# Side-chain swaps in a minibinder against translation initiation factor 2D

The target sequence came from eukaryotic translation initiation factor 2D of Schizaphis graminum: MHRTEISVLNTDTKKNLKKKINNIEMTVNNRSGNKKVTLVNNLELYGVDVLKFSKECQHGVAASTTINDIPNAQNRQVQIQGSQVPFVYKLLTDQYKIPAKFIRGHETYIKKQKK

The starting design was a minibinder of 64 residues: MTIKEIKELFKKLPSEEAKEGFMNLFWDFQDDIEDGDPKKIKKAKKSFEKLFDNFKKLAEKEQS

Backbone model:
């Protein structure tokens, strides 16, 4: 009999803990000169298969992708050539159904575009 | 999917961080259900079914 799950599903305690968990983060960095890359962190924490996600980005924006290892192997980073935040945001919210409240970096990108 | 299926998937998740992420998404789903708005409930059920499937595929790859 597996009673441990009942204690883990206790919503009062777990709701307090969930506010400390890392969000998916999207960052655009300059690579060299005016070349940009998009970095996406914490995908695996939200059930995203990074190999599949990388392929979807590669085909969707016709750009190179790389999977970077980060300490603690379950938290790999996906690197996409170019400034791809709008595509990544739409992919995560529309296809992966991850609520926007768990995704960071879209507001920072929008602020940059508005000047 | 059923509560039994949700509990079984939770046990199979590959890390404590994935378990916490799954529980955050489950609690967000429950909050939408408890709101009672029919449009939110319908959307929440569709969204959580997709999220459940995503985590299930991830857990199956890590188990094999």
């Amino acid at each position: 009999m597996h009673r441990t799950e009942i204690s883990v599903l206790n919503t009062d305690t777990k709701k307090n803990l969930k506010k400390k968990i890392n969000n998916i983060e999207m960052t655009v960095n300059n690579r060299s000169g005016n070349k940009k890359v998009t970095l996406v962190n914490n995908l695996e924490l939200y059930g995203v298969d990074v190999l599949k996600f990388s392929k979807e980005c590669q085909h969707g924006v016709a750009a190179s992708t790389t999977i970077n290892d980060i300490p603690n192997a379950q938290n790999r980073q996906v690197q996409i050539q170019g400034s791809q935040v709008p595509f990544v945001y739409k992919l995560l919210t529309d296809q992966y159904k991850i609520p926007a409240k768990f995704i960071r970096g879209h507001e920072t990108y929008i602020k940059k575009q508005k000047k | 999917m059923t509560i039994k299926e949700i509990k079984e998937l939770f046990k199979k998740l590959p890390s404590e961080e994935a378990k916490e992420g799954f529980m955050n998404l489950f609690w967000d789903f429950q909050d939408d259900i408890e709101d009672g708005d029919p449009k939110k409930i319908k959307k929440a059920k569709k969204s959580f079914e997709k999220l459940f499937d995503n985590f299930k595929k991830l857990a199956e790859k890590e188990q094999s």

The site on the target included a largely nonpolar surface formed by Ile21, Leu45, Tyr46, Gly47, Ile98, Pro99 and Phe102, along with charged residues such as Asp49, Lys97 and Lys101. All structures and binding outcomes here were computed rather than measured. Each step made one or two swaps in the parent, meaning the best design up to that point.

## 1. Leucine 25 to methionine

Given leucine 25 to methionine, the model expected diminished binding. Leu25, in the binder's second helix, had rested against target Tyr46, Pro99 and Phe102. The variant could not be placed reliably on the target. Methionine is also nonpolar, so leucine's branched shape may have mattered.

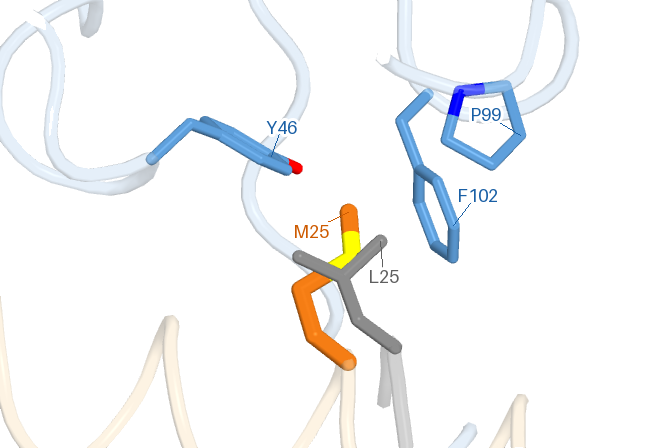
Leucine 25 (gray) to methionine (orange), with target Tyr46, Pro99 and Phe102 (blue). In every panel, a dashed line is a polar contact in that particular model; the text goes by what most predictions agree on, which may be fewer bonds.

## 2. Aspartate 28 to methionine, asparagine 54 to valine

In the variant with aspartate 28 to methionine and asparagine 54 to valine, predicted binding was far weaker than in the parent. Binder Asp28 had formed a salt bridge with target Lys101, while Asn54, in the binder's third helix, had only grazed target Gly47 and Tyr96. No dependable pose emerged. Losing the charge pair was a plausible cause, but neither swap was isolated here.

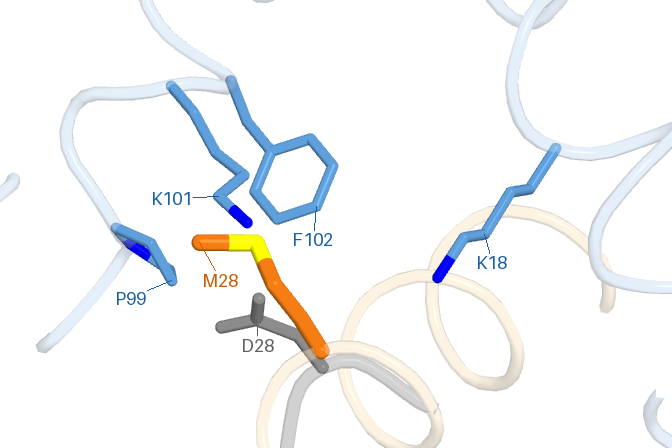
Aspartate 28 to methionine, overlaid on the parent's pose, with target Lys101 and Phe102.

## 3. Lysine 11 to glutamine

When lysine 11 to glutamine was put into the binder, predicted affinity held. Neither side chain at this first-helix position kept a steady contact with the target, which probably explained the tolerance. The swap was not carried forward.

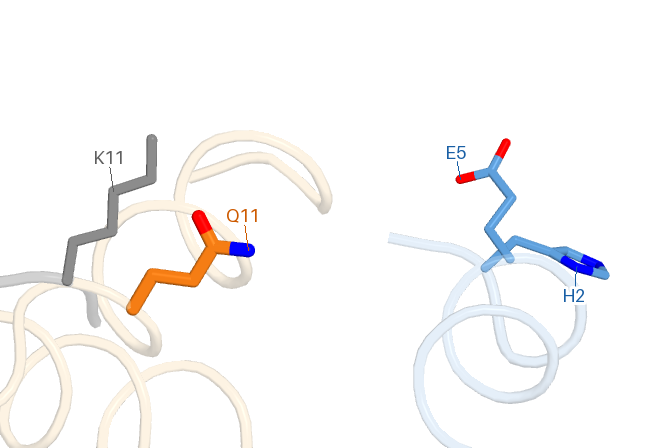
Lysine 11 to glutamine, with target His2 and Glu5.

## 4. Leucine 25 to asparagine, leucine 51 to phenylalanine

The predicted outcome of leucine 25 to asparagine with leucine 51 to phenylalanine was a large loss of binding. Binder Leu25 had covered nonpolar target rings, and binder Leu51 had leaned on target Lys97 and Ile98. A polar amide at the first position or extra bulk at the second could have been responsible, but there was no trustworthy pose to inspect.

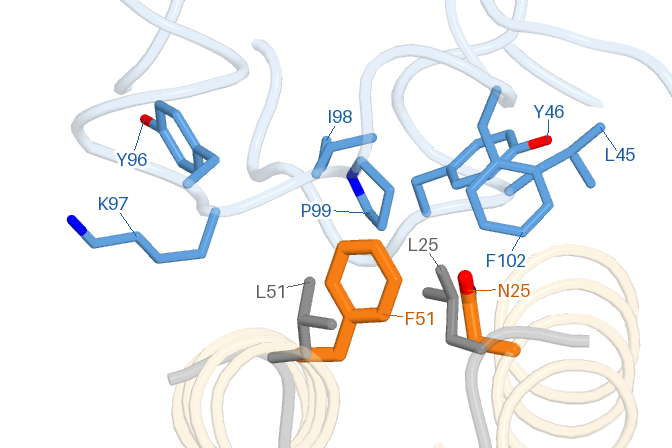
Leucine 25 to asparagine and leucine 51 to phenylalanine, with target Tyr46, Lys97, Ile98 and Phe102.

## 5. Phenylalanine 55 to serine

In terms of predicted binding, phenylalanine 55 to serine was a setback from the parent. The ring, in the binder's third helix, had lain against target Tyr46 and Gly47. The variant's placement was uncertain, but serine was probably too small to cover that surface.

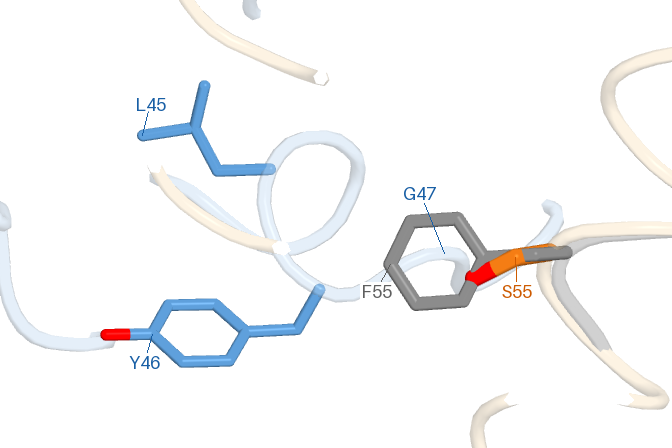
Phenylalanine 55 to serine, with target Leu45, Tyr46 and Gly47.

## 6. Lysine 7 to phenylalanine

Given lysine 7 to phenylalanine, the model expected essentially unaltered binding. Binder Lys7, in the first helix, had just brushed target Leu9. The pose shifted, but the new ring found no lasting partner, suggesting that nonpolar surface added little without something to bury it against. The parent was retained.

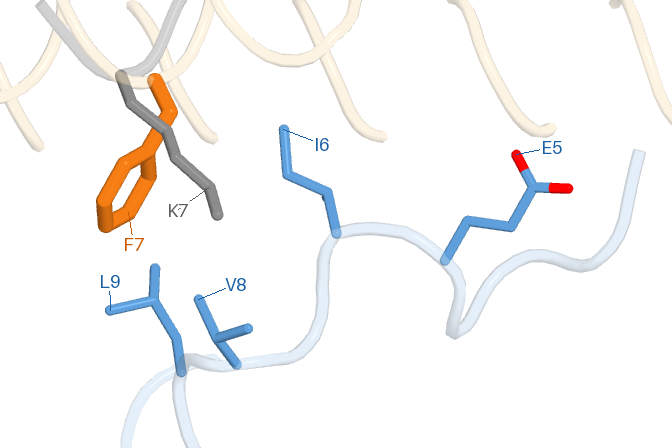
Lysine 7 to phenylalanine, with target Glu5, Ile6, Val8 and Leu9.

## 7. Phenylalanine 55 to methionine

In the phenylalanine 55 to methionine variant, the modelled bond with the target was weaker than in the parent. No clear pose was found. Methionine kept the nonpolar character that serine had lacked, so target Tyr46 and Gly47 seemed to prefer a flat, rigid ring beside them.

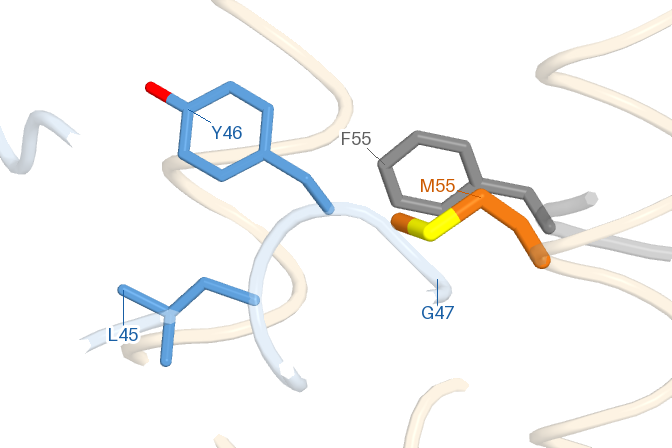
Phenylalanine 55 to methionine, with target Leu45, Tyr46 and Gly47.

## 8. Aspartate 31 to asparagine, asparagine 54 to aspartate

When aspartate 31 to asparagine and asparagine 54 to aspartate went into the binder, predicted affinity fell sharply. Binder Asp31, in the second helix, had no persistent target contact, and binder Asn54 had only marginal ones. The variant gave no reliable pose, and the contacts did not explain the loss.

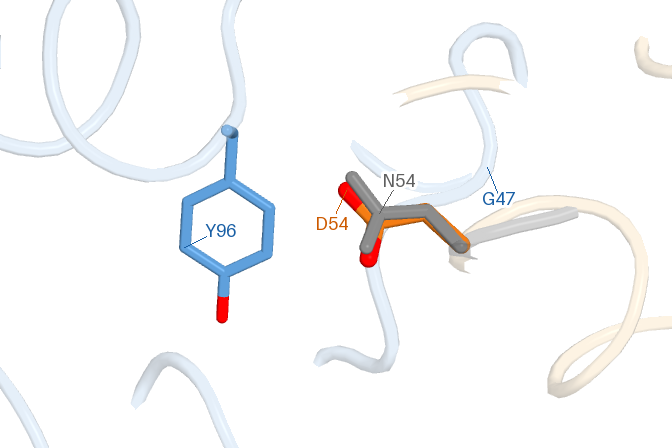
Asparagine 54 to aspartate, overlaid on the parent's pose, with target Gly47 and Tyr96.

## 9. Lysine 50 to glutamate, leucine 58 to phenylalanine

The computed outcome of lysine 50 to glutamate with leucine 58 to phenylalanine was a loss of binding. In the binder's third helix, Lys50 had lain along target Lys97, and Leu58 had skimmed target Glu44 and Gly47. Glutamate could in principle pair with that target lysine, but the variant's pose was unresolved, and neither swap could be singled out.

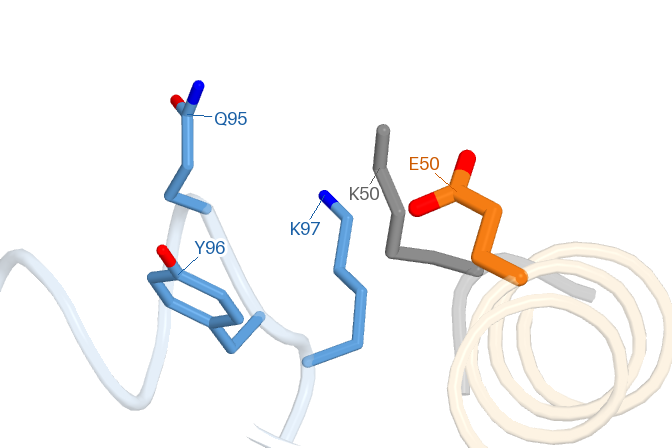
Lysine 50 to glutamate, with target Gln95, Tyr96 and Lys97.

## 10. Phenylalanine 55 to tyrosine

In terms of predicted binding, phenylalanine 55 to tyrosine was a large improvement over the parent. Binder Tyr55 kept the ring's contacts with target Tyr46 and Gly47, reached Leu45 as well, and hydrogen-bonded to the backbone of Leu45 and Gly47. Binder Glu17 also gained hydrogen bonds to the backbone of target Gln74 and Asn75.

Tyrosine differs from phenylalanine by one hydroxyl, which probably anchored the ring to polar backbone groups without sacrificing its packing. This variant replaced the starting design as the parent.

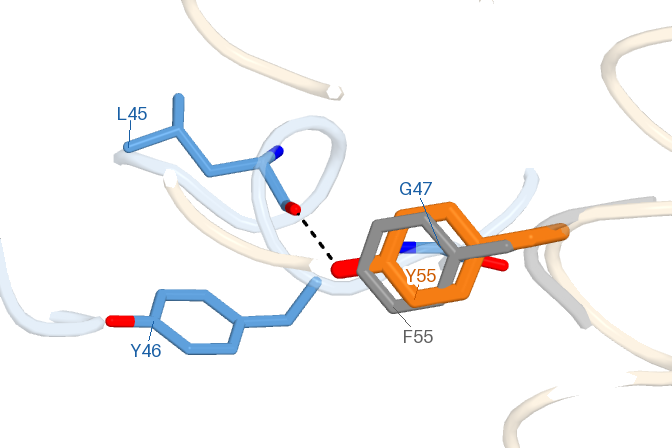
Phenylalanine 55 to tyrosine, with target Leu45, Tyr46 and Gly47.

## 11. Aspartate 28 to histidine, lysine 61 to arginine

Given aspartate 28 to histidine and lysine 61 to arginine, the model expected diminished binding. Binder His28 touched target Pro99, Lys101 and Phe102 but made no salt bridge, whereas Arg61, in the binder's third helix, preserved the bridge to target Asp49. That pointed toward position 28, although the swaps came together and binder Glu17 also lost hydrogen bonds.

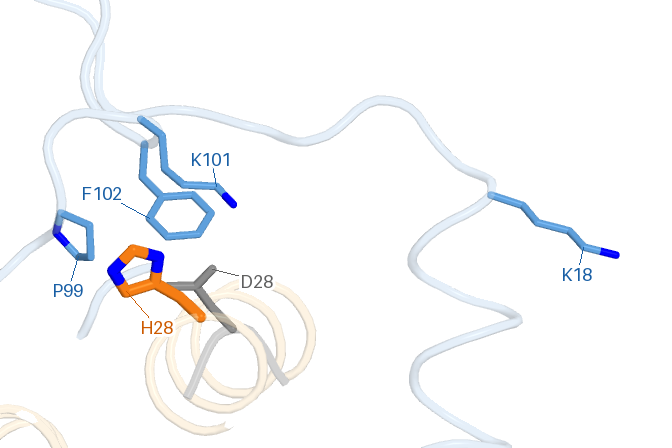
Aspartate 28 to histidine, with target Pro99, Lys101 and Phe102.

## 12. Aspartate 28 to methionine

In the aspartate 28 to methionine variant, predicted binding was far weaker than in the parent. The pose shifted, and binder Met28 lay against target Ile21 and Phe102, with the salt bridge to Lys101 gone. Made alone this time, the swap suggested that nonpolar contact could not substitute for the charge pair.

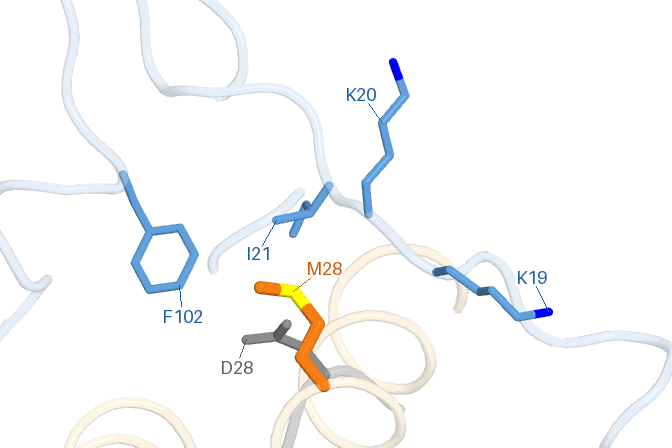
Aspartate 28 to methionine, with the parent overlaid on the new pose beside target Ile21 and Phe102.

## 13. Lysine 19 to alanine, leucine 25 to phenylalanine

When lysine 19 to alanine and leucine 25 to phenylalanine entered the binder's second helix, predicted affinity fell steeply. In a shifted pose, binder Phe25 kept target Tyr46 and Phe102 but traded Pro99 for Ile21. Binder Ala19 met target Arg3, whereas the lysine had lacked a steady partner. The larger ring may have fitted poorly, though it was not tested alone.

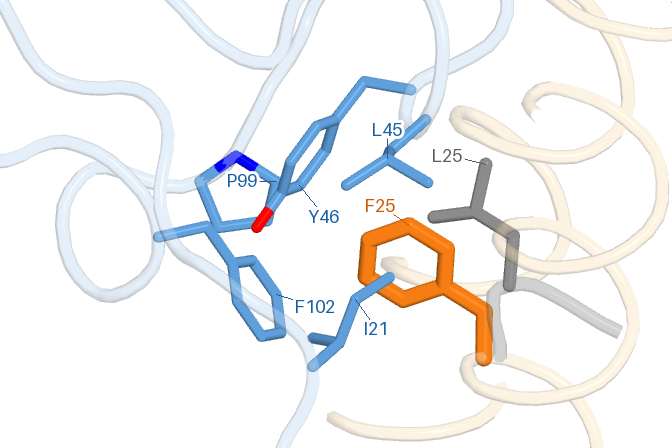
Leucine 25 to phenylalanine, with target Ile21, Tyr46, Pro99 and Phe102.

## 14. Lysine 50 to isoleucine

The predicted outcome of lysine 50 to isoleucine was no real change in binding. Both side chains rested on target Lys97, suggesting that hydrocarbon contact sufficed there. Binder Glu17 lost its backbone hydrogen bonds to target Gln74 and Asn75 without evident cost. The parent stayed.

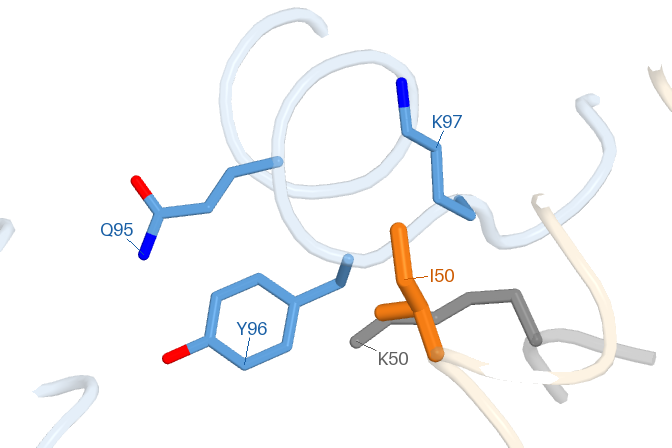
Lysine 50 to isoleucine, with target Gln95, Tyr96 and Lys97.

## 15. Lysine 11 to aspartate, aspartate 28 to isoleucine

In terms of modelled binding, lysine 11 to aspartate with aspartate 28 to isoleucine was a move backward. Binder position 11 lost only a faint contact with target Glu5. The pose changed, and binder Ile28 met target Lys19, Ile21 and Phe102 but not Lys101. The missing salt bridge was again the likelier cause, though the pairing left that unproven.

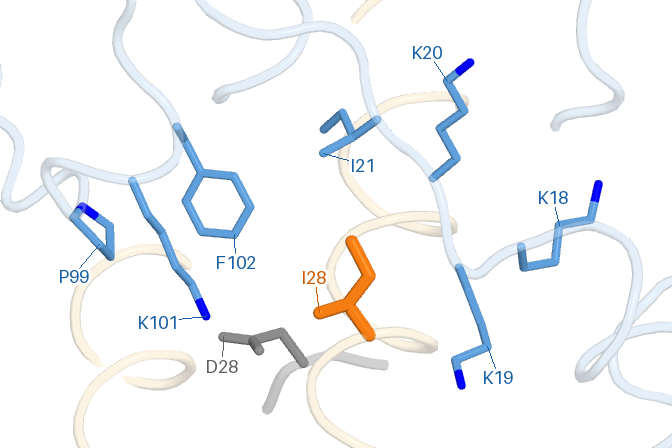
Aspartate 28 to isoleucine, with target Lys19, Ile21, Lys101 and Phe102.

## 16. Glutamate 17 to leucine, glutamate 20 to glutamine

Given glutamate 17 to leucine and glutamate 20 to glutamine, the model expected roughly unaltered binding. In the binder's second helix, the leucine still touched target Leu45 but lost the hydrogen bonds to Gln74 and Asn75, while the glutamine settled against target Leu17. Either those bonds contributed little or new packing offset them. Neither swap was kept.

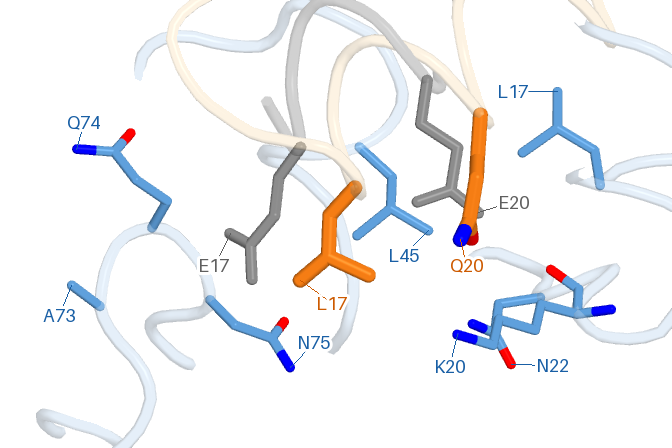
Glutamate 17 to leucine and glutamate 20 to glutamine, with target Leu17, Leu45, Gln74 and Asn75.

## 17. Leucine 25 to glutamate

In the leucine 25 to glutamate variant, the computed bond with the target was much weaker than in the parent. No convincing pose remained. In the leucine's place, a carboxylate would have faced target Tyr46, Pro99 and Phe102, probably giving up water with no opposite charge to compensate.

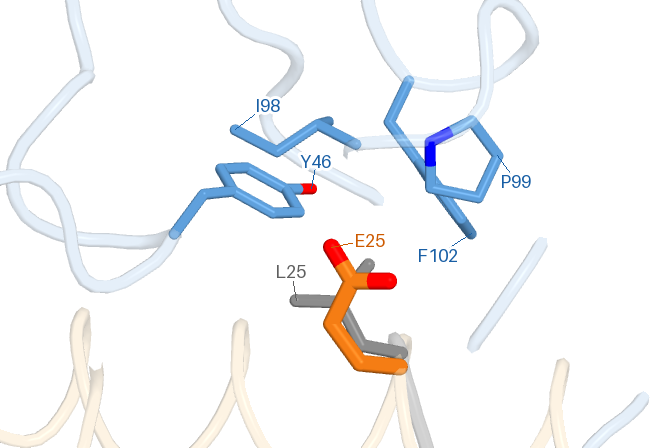
Leucine 25 to glutamate, overlaid on the parent's pose, with target Tyr46, Pro99 and Phe102.

## 18. Glycine 21 to valine, phenylalanine 29 to tyrosine

When glycine 21 to valine and phenylalanine 29 to tyrosine were put into the binder's second helix, predicted affinity rose. Glycine, lacking a side chain, had scarcely reached target Leu45 and Tyr46, whereas valine nestled against both. Neither ring at binder position 29 made a consistent target contact. Filling a nonpolar gap was the likelier explanation, but no variant separated the swaps. Both passed into the new parent.

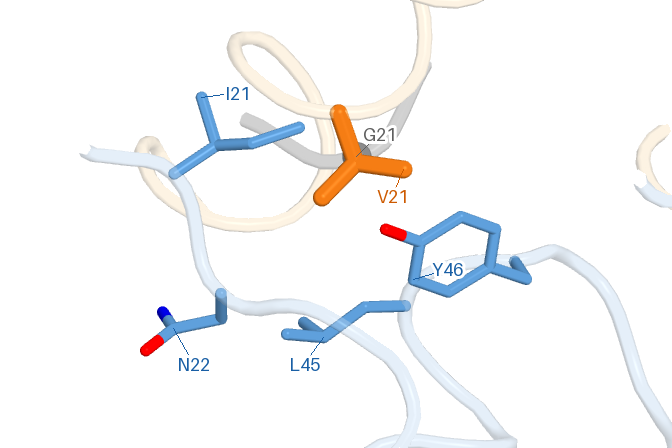
Glycine 21 to valine, with target Ile21, Asn22, Leu45 and Tyr46.

## 19. Tyrosine 55 to lysine

The predicted outcome of tyrosine 55 to lysine was a large loss of binding. Binder Lys55 still hydrogen-bonded to the backbone of target Leu45 and touched Tyr46, but it no longer packed against Leu45 or Gly47. The hydrogen bond apparently was not enough without the ring's broad face.

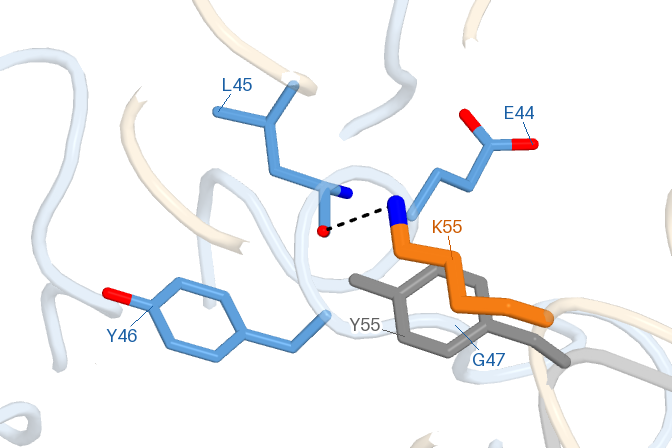
Tyrosine 55 to lysine, with target Glu44, Leu45, Tyr46 and Gly47.

## The final design and what the target favored

The best design came from step 18 and was predicted to bind far better than the start. It carried glycine 21 to valine, phenylalanine 29 to tyrosine and phenylalanine 55 to tyrosine.

Final sequence: MTIKEIKELFKKLPSEEAKEVFMNLFWDYQDDIEDGDPKKIKKAKKSFEKLFDNYKKLAEKEQS

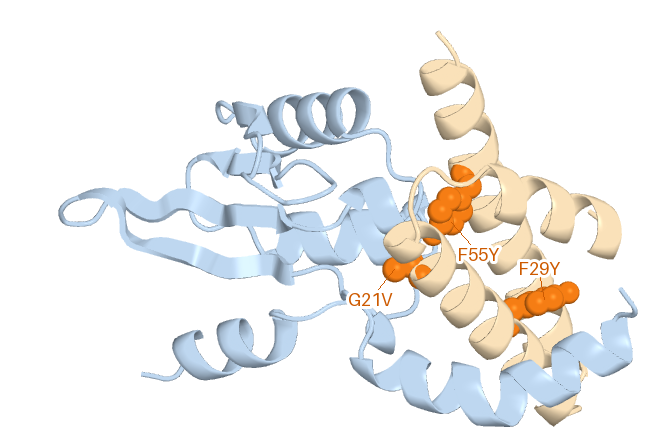
The final complex, with the target pale blue, the binder pale orange and the changed side chains as orange spheres.

The predictions favored tyrosine at binder position 55, with a ring to cover target Leu45, Tyr46 and Gly47 and a hydroxyl to reach the backbone. They favored leucine at binder position 25, against target Tyr46, Pro99 and Phe102, and aspartate at position 28, paired with target Lys101. A compact nonpolar side chain at binder position 21 probably helped too. Binder Leu51 against target Ile98 and binder Lys61 opposite target Asp49 remained in the interface, though neither was tested alone.

Predicted binding tolerated some changes at binder positions 7, 11, 17, 20 and 50 without improving. The changes it argued against were removing the ring at 55, giving up the negative charge at 28, and putting a flexible or charged side chain at 25. Polar or bulkier residues at 25 and changes at 54 also looked unfavorable, but that evidence came only from paired swaps.